# Editing a minibinder against a Treponema head decoration protein

Target, the head decoration protein from Treponema: MVKANIGSVTLEEKTLLSGSNHIVVSYPVKDGIKGLAAGTAVKLDGGKVEHLAADTDDAIGVLYKEVELDESGKTKDASALVVIFGAVKKSSVSYKDAGTACTEQLVEKLRKNGVYAIN

Starting binder: GEEEEEAFEAFLAAVREVRDALKERGNHDLVEYLTAASQMARDLLRSAMEIMEDDDIDEEEREEAEEQLEIAQDIMENVPERIAEILAKQ

Backbone model:
């Protein structure tokens, strides 16, 4: 498990992260996972990252960086970086896909894991 | 207020004891988690108190400060449980 990356952000991660105290952990991605934008809420299935099917799923956190696919449709990286602690901008959080905005149900699920989706 | 500051100082005292024990056991990931959580709670409390001490704040500013206090309180109340859960899985 990769150690937390506290206080380090890129410009894109800056629009997701709120404040300065975040823990980011690397997890392997599930086979067949689709491309997912930064800020997408994710869960673990067998220890591997996948997108949520519903806002009632047990989200562990939100993607710190996007999960990109290569030209063959496989993920460019075998693992994904997930914010598992800290405040994030609610407007930057999605689930299922980038067009599915965060709901109050998802805010509650994230809060239980220490991820605070705020305005 | 004074009540929030006292609660935070009690939390910090507990954090130092837990952090020292975790360091002795070599649980560096949990030390980092505890450090991040403590720092976030401190930052939120300071920000919220500064906002609420200003007599000229509007409704949005007051709601922001209240949300910051709620998050800080959640951190202080739930950190021991999260650490205990993580340790149980090791």
């Amino acid at each position: 498990m990769v150690k937390a990356n506290i206080g380090s952000v890129t410009l894109e991660e800056k629009t997701l992260l709120s404040g300065s105290n975040h823990i980011v952990v690397s997890y392997p991605v599930k086979d067949g996972i689709k491309g997912l934008a930064a800020g997408t809420a994710v869960k673990l299935d067998g220890g591997k990252v996948e997108h949520l099917a519903a806002d009632t799923d047990d989200a562990i956190g939100v993607l710190y960086k996007e999960v990109e696919l290569d030209e063959s449709g496989k993920t460019k990286d075998a693992s994904a970086l997930v914010v598992i602690f800290g405040a994030v901008k609610k407007s930057s959080v999605s689930y299922k896909d980038a067009g599915t905005a965060c709901t109050e149900q998802l805010v509650e699920k994230l809060r239980k894991n220490g991820v605070y989706a705020i305005n | 207020g004074e009540e929030e500051e006292e609660a935070f100082e009690a939390f910090l005292a507990a954090v130092r004891e837990v952090r020292d024990a975790l360091k002795e056991r070599g649980n560096h990931d949990l030390v980092e988690y505890l450090t991040a959580a403590s720092q976030m709670a401190r930052d939120l409390l300071r920000s919220a108190m500064e906002i609420m001490e200003d007599d000229d704040i509007d409704e949005e500013e007051r709601e922001e400060a209240e949300e910051q206090l709620e998050i800080a309180q959640d951190i202080m109340e739930n950190v021991p449980e999260r650490i205990a859960e993580i340790l149980a899985k090791q």

All structures and binding outcomes here come from computation, not from measurement.

## D74→S

D74→S makes the binder far less likely to bind, by the model. D74, on binder helix 3, lies against target R111 and Y116, forming a salt bridge with the arginine and a hydrogen bond with the tyrosine. Serine is shorter and uncharged, so losing the carboxylate probably explains why the complex can no longer be modelled with confidence.

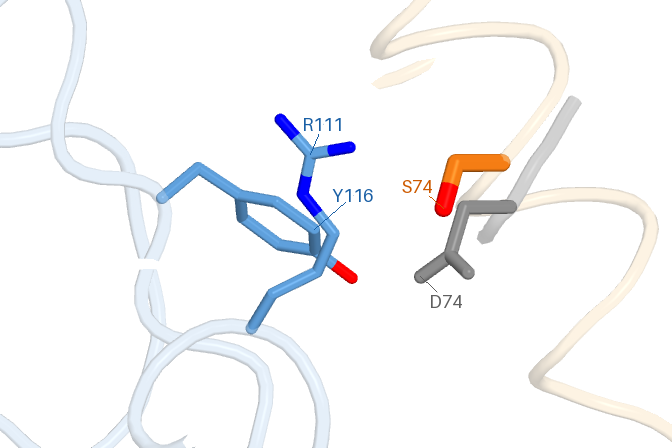
D74→S beside target R111 and Y116, with the old side chain gray, the new one orange and target residues blue. In every panel, a dashed line is a polar contact in that particular model; the discussion ignores those that don't recur across predictions.

## I75→M

I75→M is predicted to diminish binding. Binder I75 rests against target Y116, and with methionine the binder's placement becomes uncertain. Both residues are hydrophobic, which suggests that isoleucine's compact, branched shape also matters.

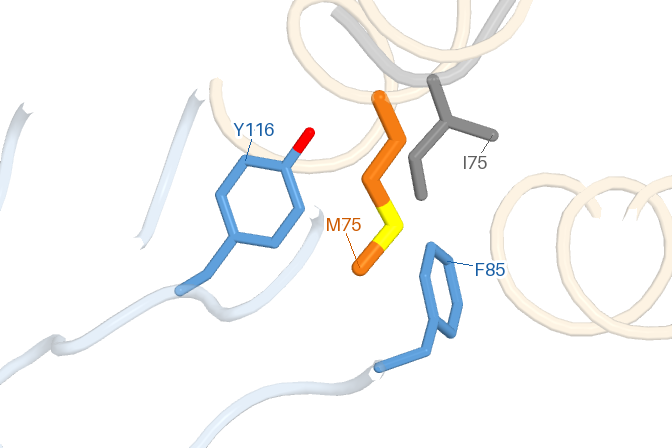
I75→M near target F85 and Y116.

## M40→T

The M40→T design is inferior by the score. From binder helix 2, M40 reaches across target N21, F85, G86, A87 and Y116. Short, polar threonine probably cannot cover this patch, and no reliable pose emerges.

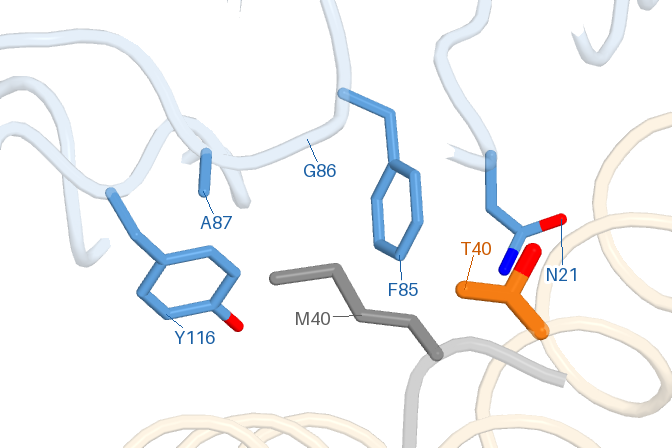
M40→T with target N21, F85, G86, A87 and Y116.

## R82→L

With R82→L, the model rates binding as less likely. R82, on binder helix 3, hydrogen-bonds to the target's R111 backbone and Y116, and lies against N113. A leucine side chain can make neither bond, a plausible reason for the uncertain pose.

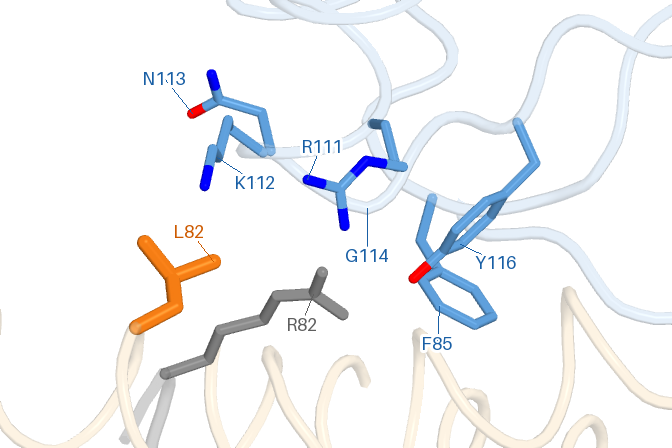
R82→L with target F85, R111, K112, N113, G114 and Y116.

## Y33→K/R82→Q

Y33→K/R82→Q lowers predicted binding and leaves the pose unsettled. Lysine removes the aromatic ring that binder helix 2 sets against target I23 and F85. Glutamine can hydrogen-bond but lacks the reach of binder R82. Either edit could be responsible.

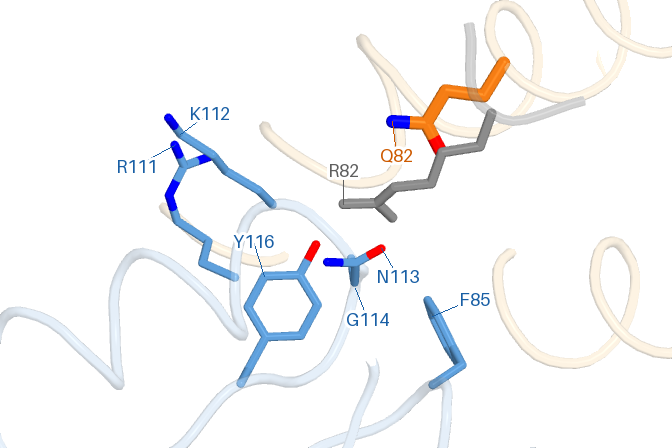
R82→Q, laid onto the earlier design's pose, with target R111, N113, Y116 and their neighbors.

## I75→T

By the score, I75→T is far inferior, and the model cannot place it reliably. Threonine keeps isoleucine's branching but is smaller and brings a hydroxyl to the contact with target Y116. Given the milder loss with methionine, this position seems to need nonpolar bulk first and the right shape second.

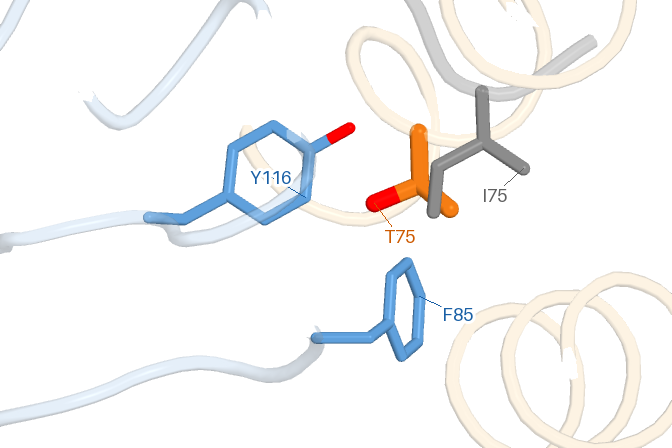
I75→T near target F85 and Y116.

## E32→R/Q39→E

E32→R/Q39→E leaves predicted binding about the same. Binder position 32, previously without a steady contact, now leans on target I23, while position 39 only grazes N21 before and after. Elsewhere, binder R82 loses its hydrogen bond to the target's R111 backbone, so gain and loss may cancel. The starting binder remains the best design so far.

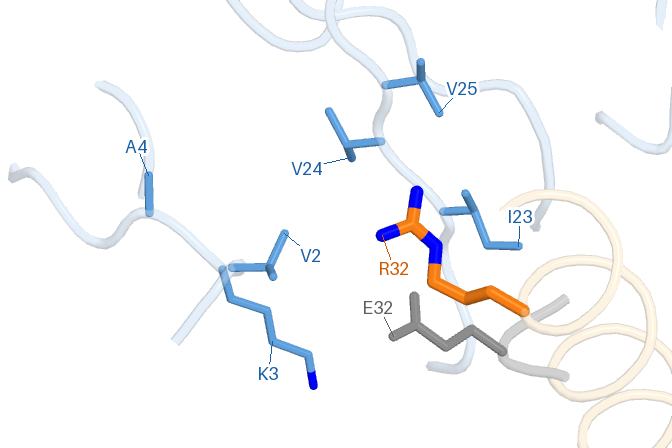
E32→R near target V2, K3, A4, I23, V24 and V25.

## M40→L

The binder with M40→L is less likely to bind, by the model, and its pose is doubtful. Leucine is hydrophobic, but shorter than methionine and forked. Since threonine also falls short, the target patch around F85, G86 and A87 appears to suit a long, flexible chain.

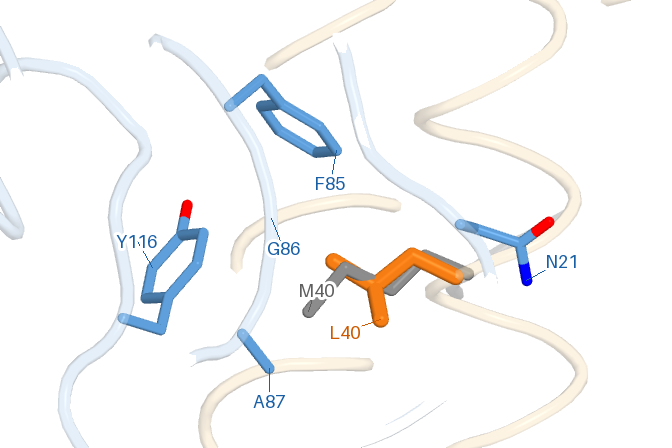
M40→L with target N21, F85, G86, A87 and Y116.

## D74→L

Predicted binding diminishes with D74→L, which yields no dependable complex. Leucine gives up the salt bridge to target R111 and the hydrogen bond to Y116. Its bulk may explain a smaller loss than with serine, but both results point to the carboxylate.

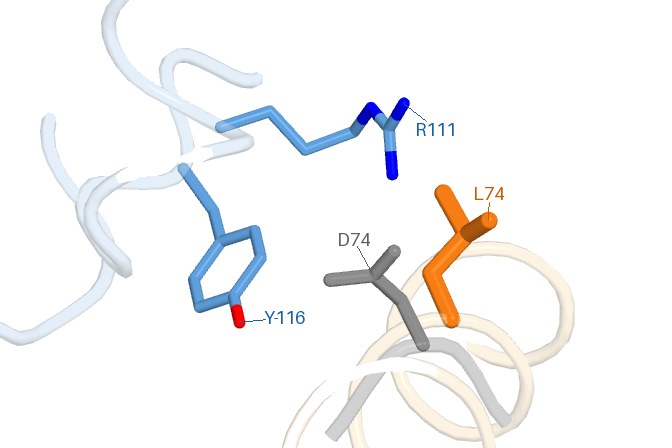
D74→L beside target R111 and Y116.

## A37→S

A37→S proves inferior by the score. The methyl group of binder A37 sits against target F85, and with serine the placement is uncertain. A hydroxyl pressed against that ring probably sheds water without finding a good replacement partner.

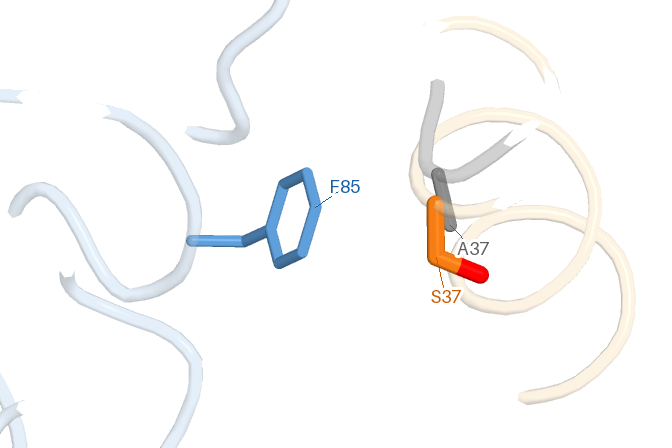
A37→S beside target F85.

## Y33→I/I71→M/R82→K

Together, Y33→I/I71→M/R82→K are predicted to diminish binding, with no clear pose. The binder loses its ring against target I23 and F85, and a branched side chain against Y116. Lysine keeps the charge of R82 but lacks its broad hydrogen-bonding head. The effects cannot be separated.

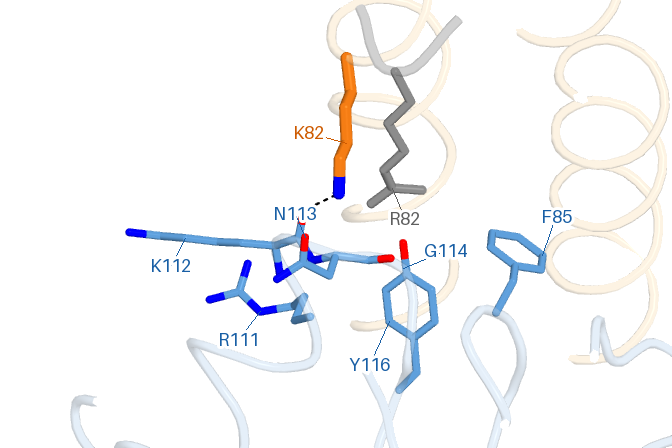
R82→K with target F85, R111, K112, N113, G114 and Y116.

## D29→K/Q39→R/R82→H

The model finds D29→K/Q39→R/R82→H less likely to bind and cannot settle on a placement. Binder D29 has no steady target contact, and Q39 only brushes target N21. Histidine may be too short to preserve the bonds of R82, making it a suspect, although the added positive charge could also contribute.

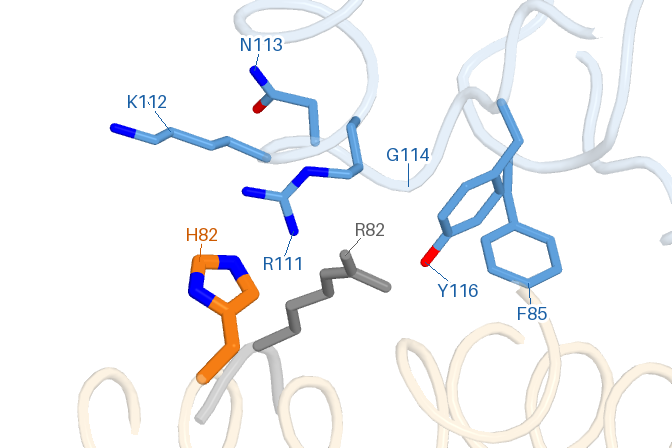
R82→H with target F85, R111, K112, N113, G114 and Y116.

## I71→V

I71→V is predicted to boost binding. Valine, one carbon smaller, still rests on target Y116, and binder E67, which lies against I118, gains a hydrogen bond to the target's N119 backbone. The trimmed side chain may let helix 3 settle more favorably. This becomes the best design so far, and V71 is carried forward.

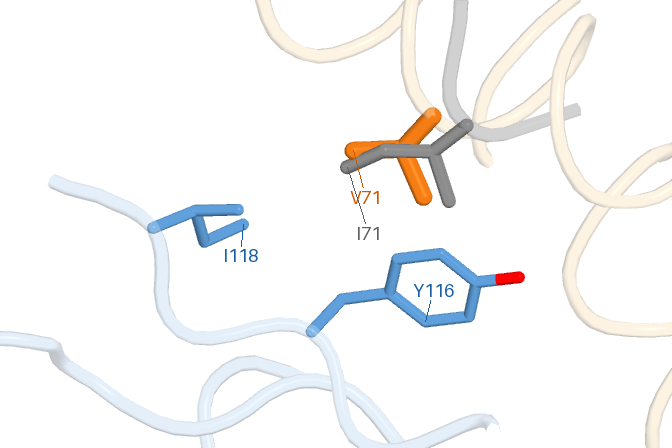
I71→V beside target Y116 and I118.

## D43→A/E67→K/D74→F

Against the V71 design, D43→A/E67→K/D74→F is far inferior by the score and has no trustworthy pose. Alanine cannot keep the hydrogen bond to target N21, lysine reverses the charge beside I118 and N119, and phenylalanine cannot pair with R111. Earlier edits at binder position 74 implicate that site, but its share here is unknown.

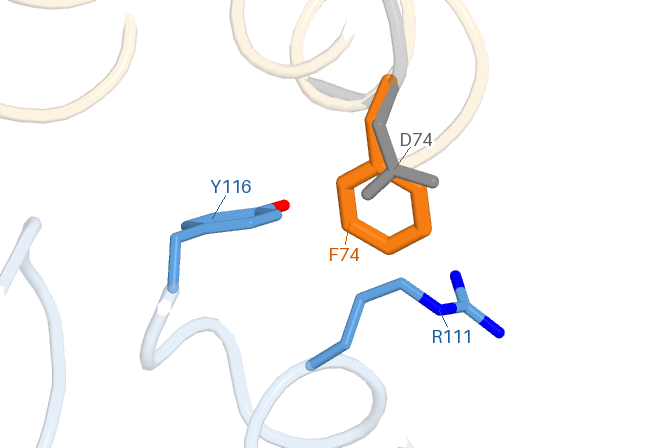
D74→F, laid onto the earlier design's pose, beside target R111 and Y116.

## Y33→K/A36→Y

Y33→K/A36→Y leaves the binder far less likely to bind, by the model, and its position unresolved. Both binder residues originally touch target I23 and F85. Lysine brings charge to this hydrophobic surface, while tyrosine may overfill the space alanine occupied. Neither is tested alone.

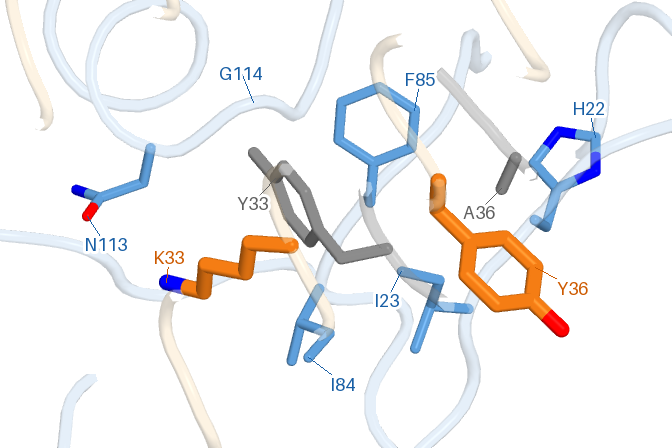
Y33→K/A36→Y with target H22, I23, I84, F85, N113 and G114.

## A36→I/D43→E

A large boost in binding is predicted for A36→I/D43→E. Binder I36 keeps alanine's contacts with target I23 and F85 and also reaches N21. The longer E43 retains the hydrogen bond to N21, while binder Q39 loses its light contact there. Fuller packing by isoleucine is a plausible cause, but glutamate may contribute too. Both edits join V71 in the best design so far.

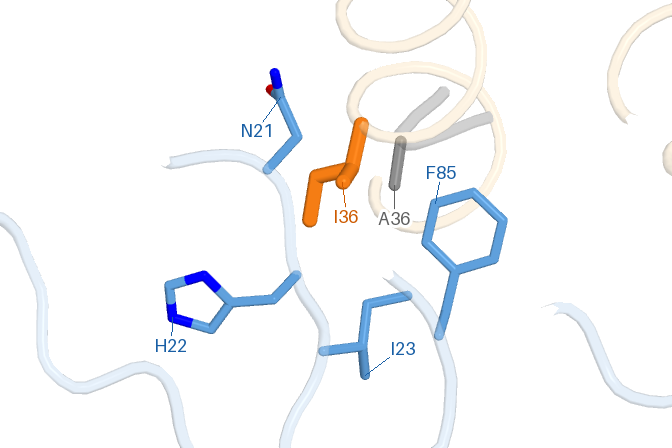
A36→I with target N21, H22, I23 and F85.

## Y33→F

Y33→F is far inferior by the score to the best design so far. Phenylalanine still lies against target I23 and F85, so the contacts do not explain the drop. Only the hydroxyl is removed, which suggests that it matters even without an identified bond to the target.

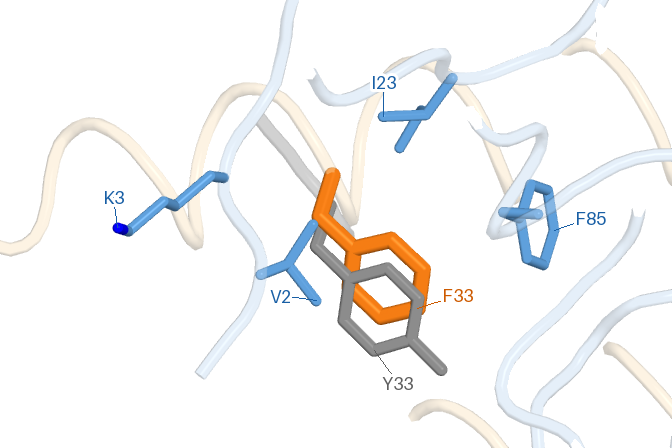
Y33→F with target V2, K3, I23 and F85.

## E6→R/Q68→Y/P80→L

With E6→R/Q68→Y/P80→L, the binder is more likely to bind, by the model. None of the old residues has a steady target contact, and of the new ones only Y68 grazes the target, at I118. Contacts therefore explain little. Replacing proline may steady binder helix 3, though no edit can be credited individually. All three are kept in the best design so far.

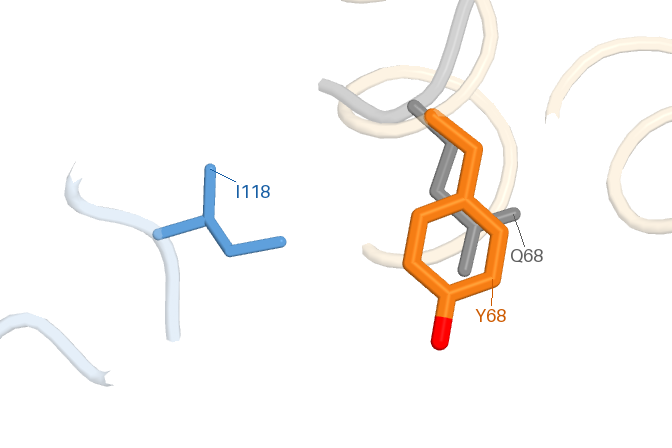
Q68→Y near target I118.

## Y33→F/I36→Y/D74→F

Y33→F/I36→Y/D74→F sharply diminishes predicted binding, and the pose becomes unreliable. The edits repeat the costly hydroxyl removal at binder position 33, put a bulky ring against target I23 and F85, and remove the carboxylate that engages R111 and Y116. Any of them could contribute.

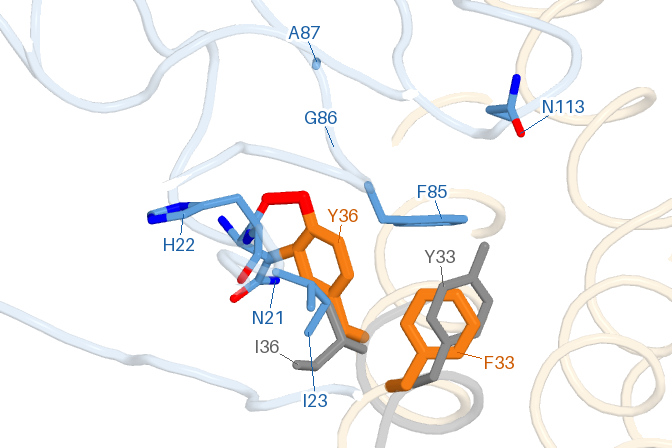
Y33→F/I36→Y with target N21, H22, I23, F85, G86, A87 and N113.

## The resulting binder

The best design overall carries E6→R/A36→I/D43→E/Q68→Y/I71→V/P80→L. It is far superior to the start by the score, and its interface is modelled with confidence.

Final sequence: GEEEERAFEAFLAAVREVRDALKERGNHDLVEYLTIASQMARELLRSAMEIMEDDDIDEEEREEAEEYLEVAQDIMENVLERIAEILAKQ

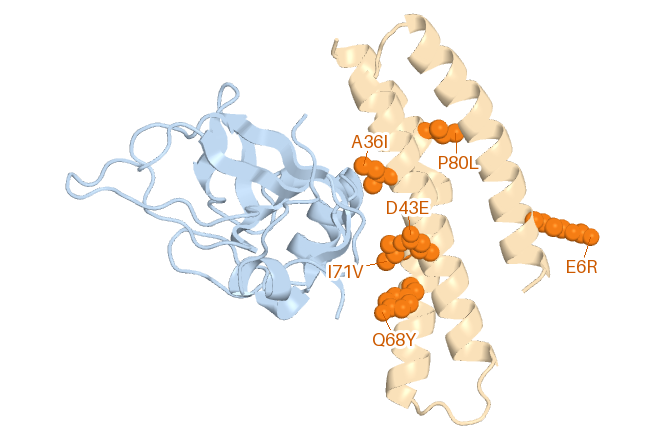
The final complex, with the target pale blue, the binder pale orange and side chains that differ from the start as orange spheres.

## What this target wants from a binder

The predictions favor close, largely nonpolar packing from binder helix 2 against the target's strand residues I23 and F85. That means tyrosine specifically at 33, small nonpolar alanine at 37, and methionine at 40 to reach G86 and A87. Isoleucine at 36 and glutamate at 43 are favored as a pair. In the final model, binder Q39 and E43 both hydrogen-bond to target N21.

On binder helix 3, the predictions favor branched hydrophobic residues against target Y116, valine at 71 and isoleucine at 75, with specific polar partners around them. Binder D74 supplies a carboxylate for R111 and Y116, and E67 bonds to the N119 backbone. Binder R82 reaches Y116 and the backbones of R111 and K112, despite lying near the like charge of R111.

The predictions argue against removing the acid at 74 or the arginine at 82, placing hydroxyls at 37, 40 or 75, and, less certainly, putting a large ring at 36. Even mild swaps such as Y33→F, M40→L and I75→M are disfavored, so keeping a residue's chemical class is no guarantee at this interface.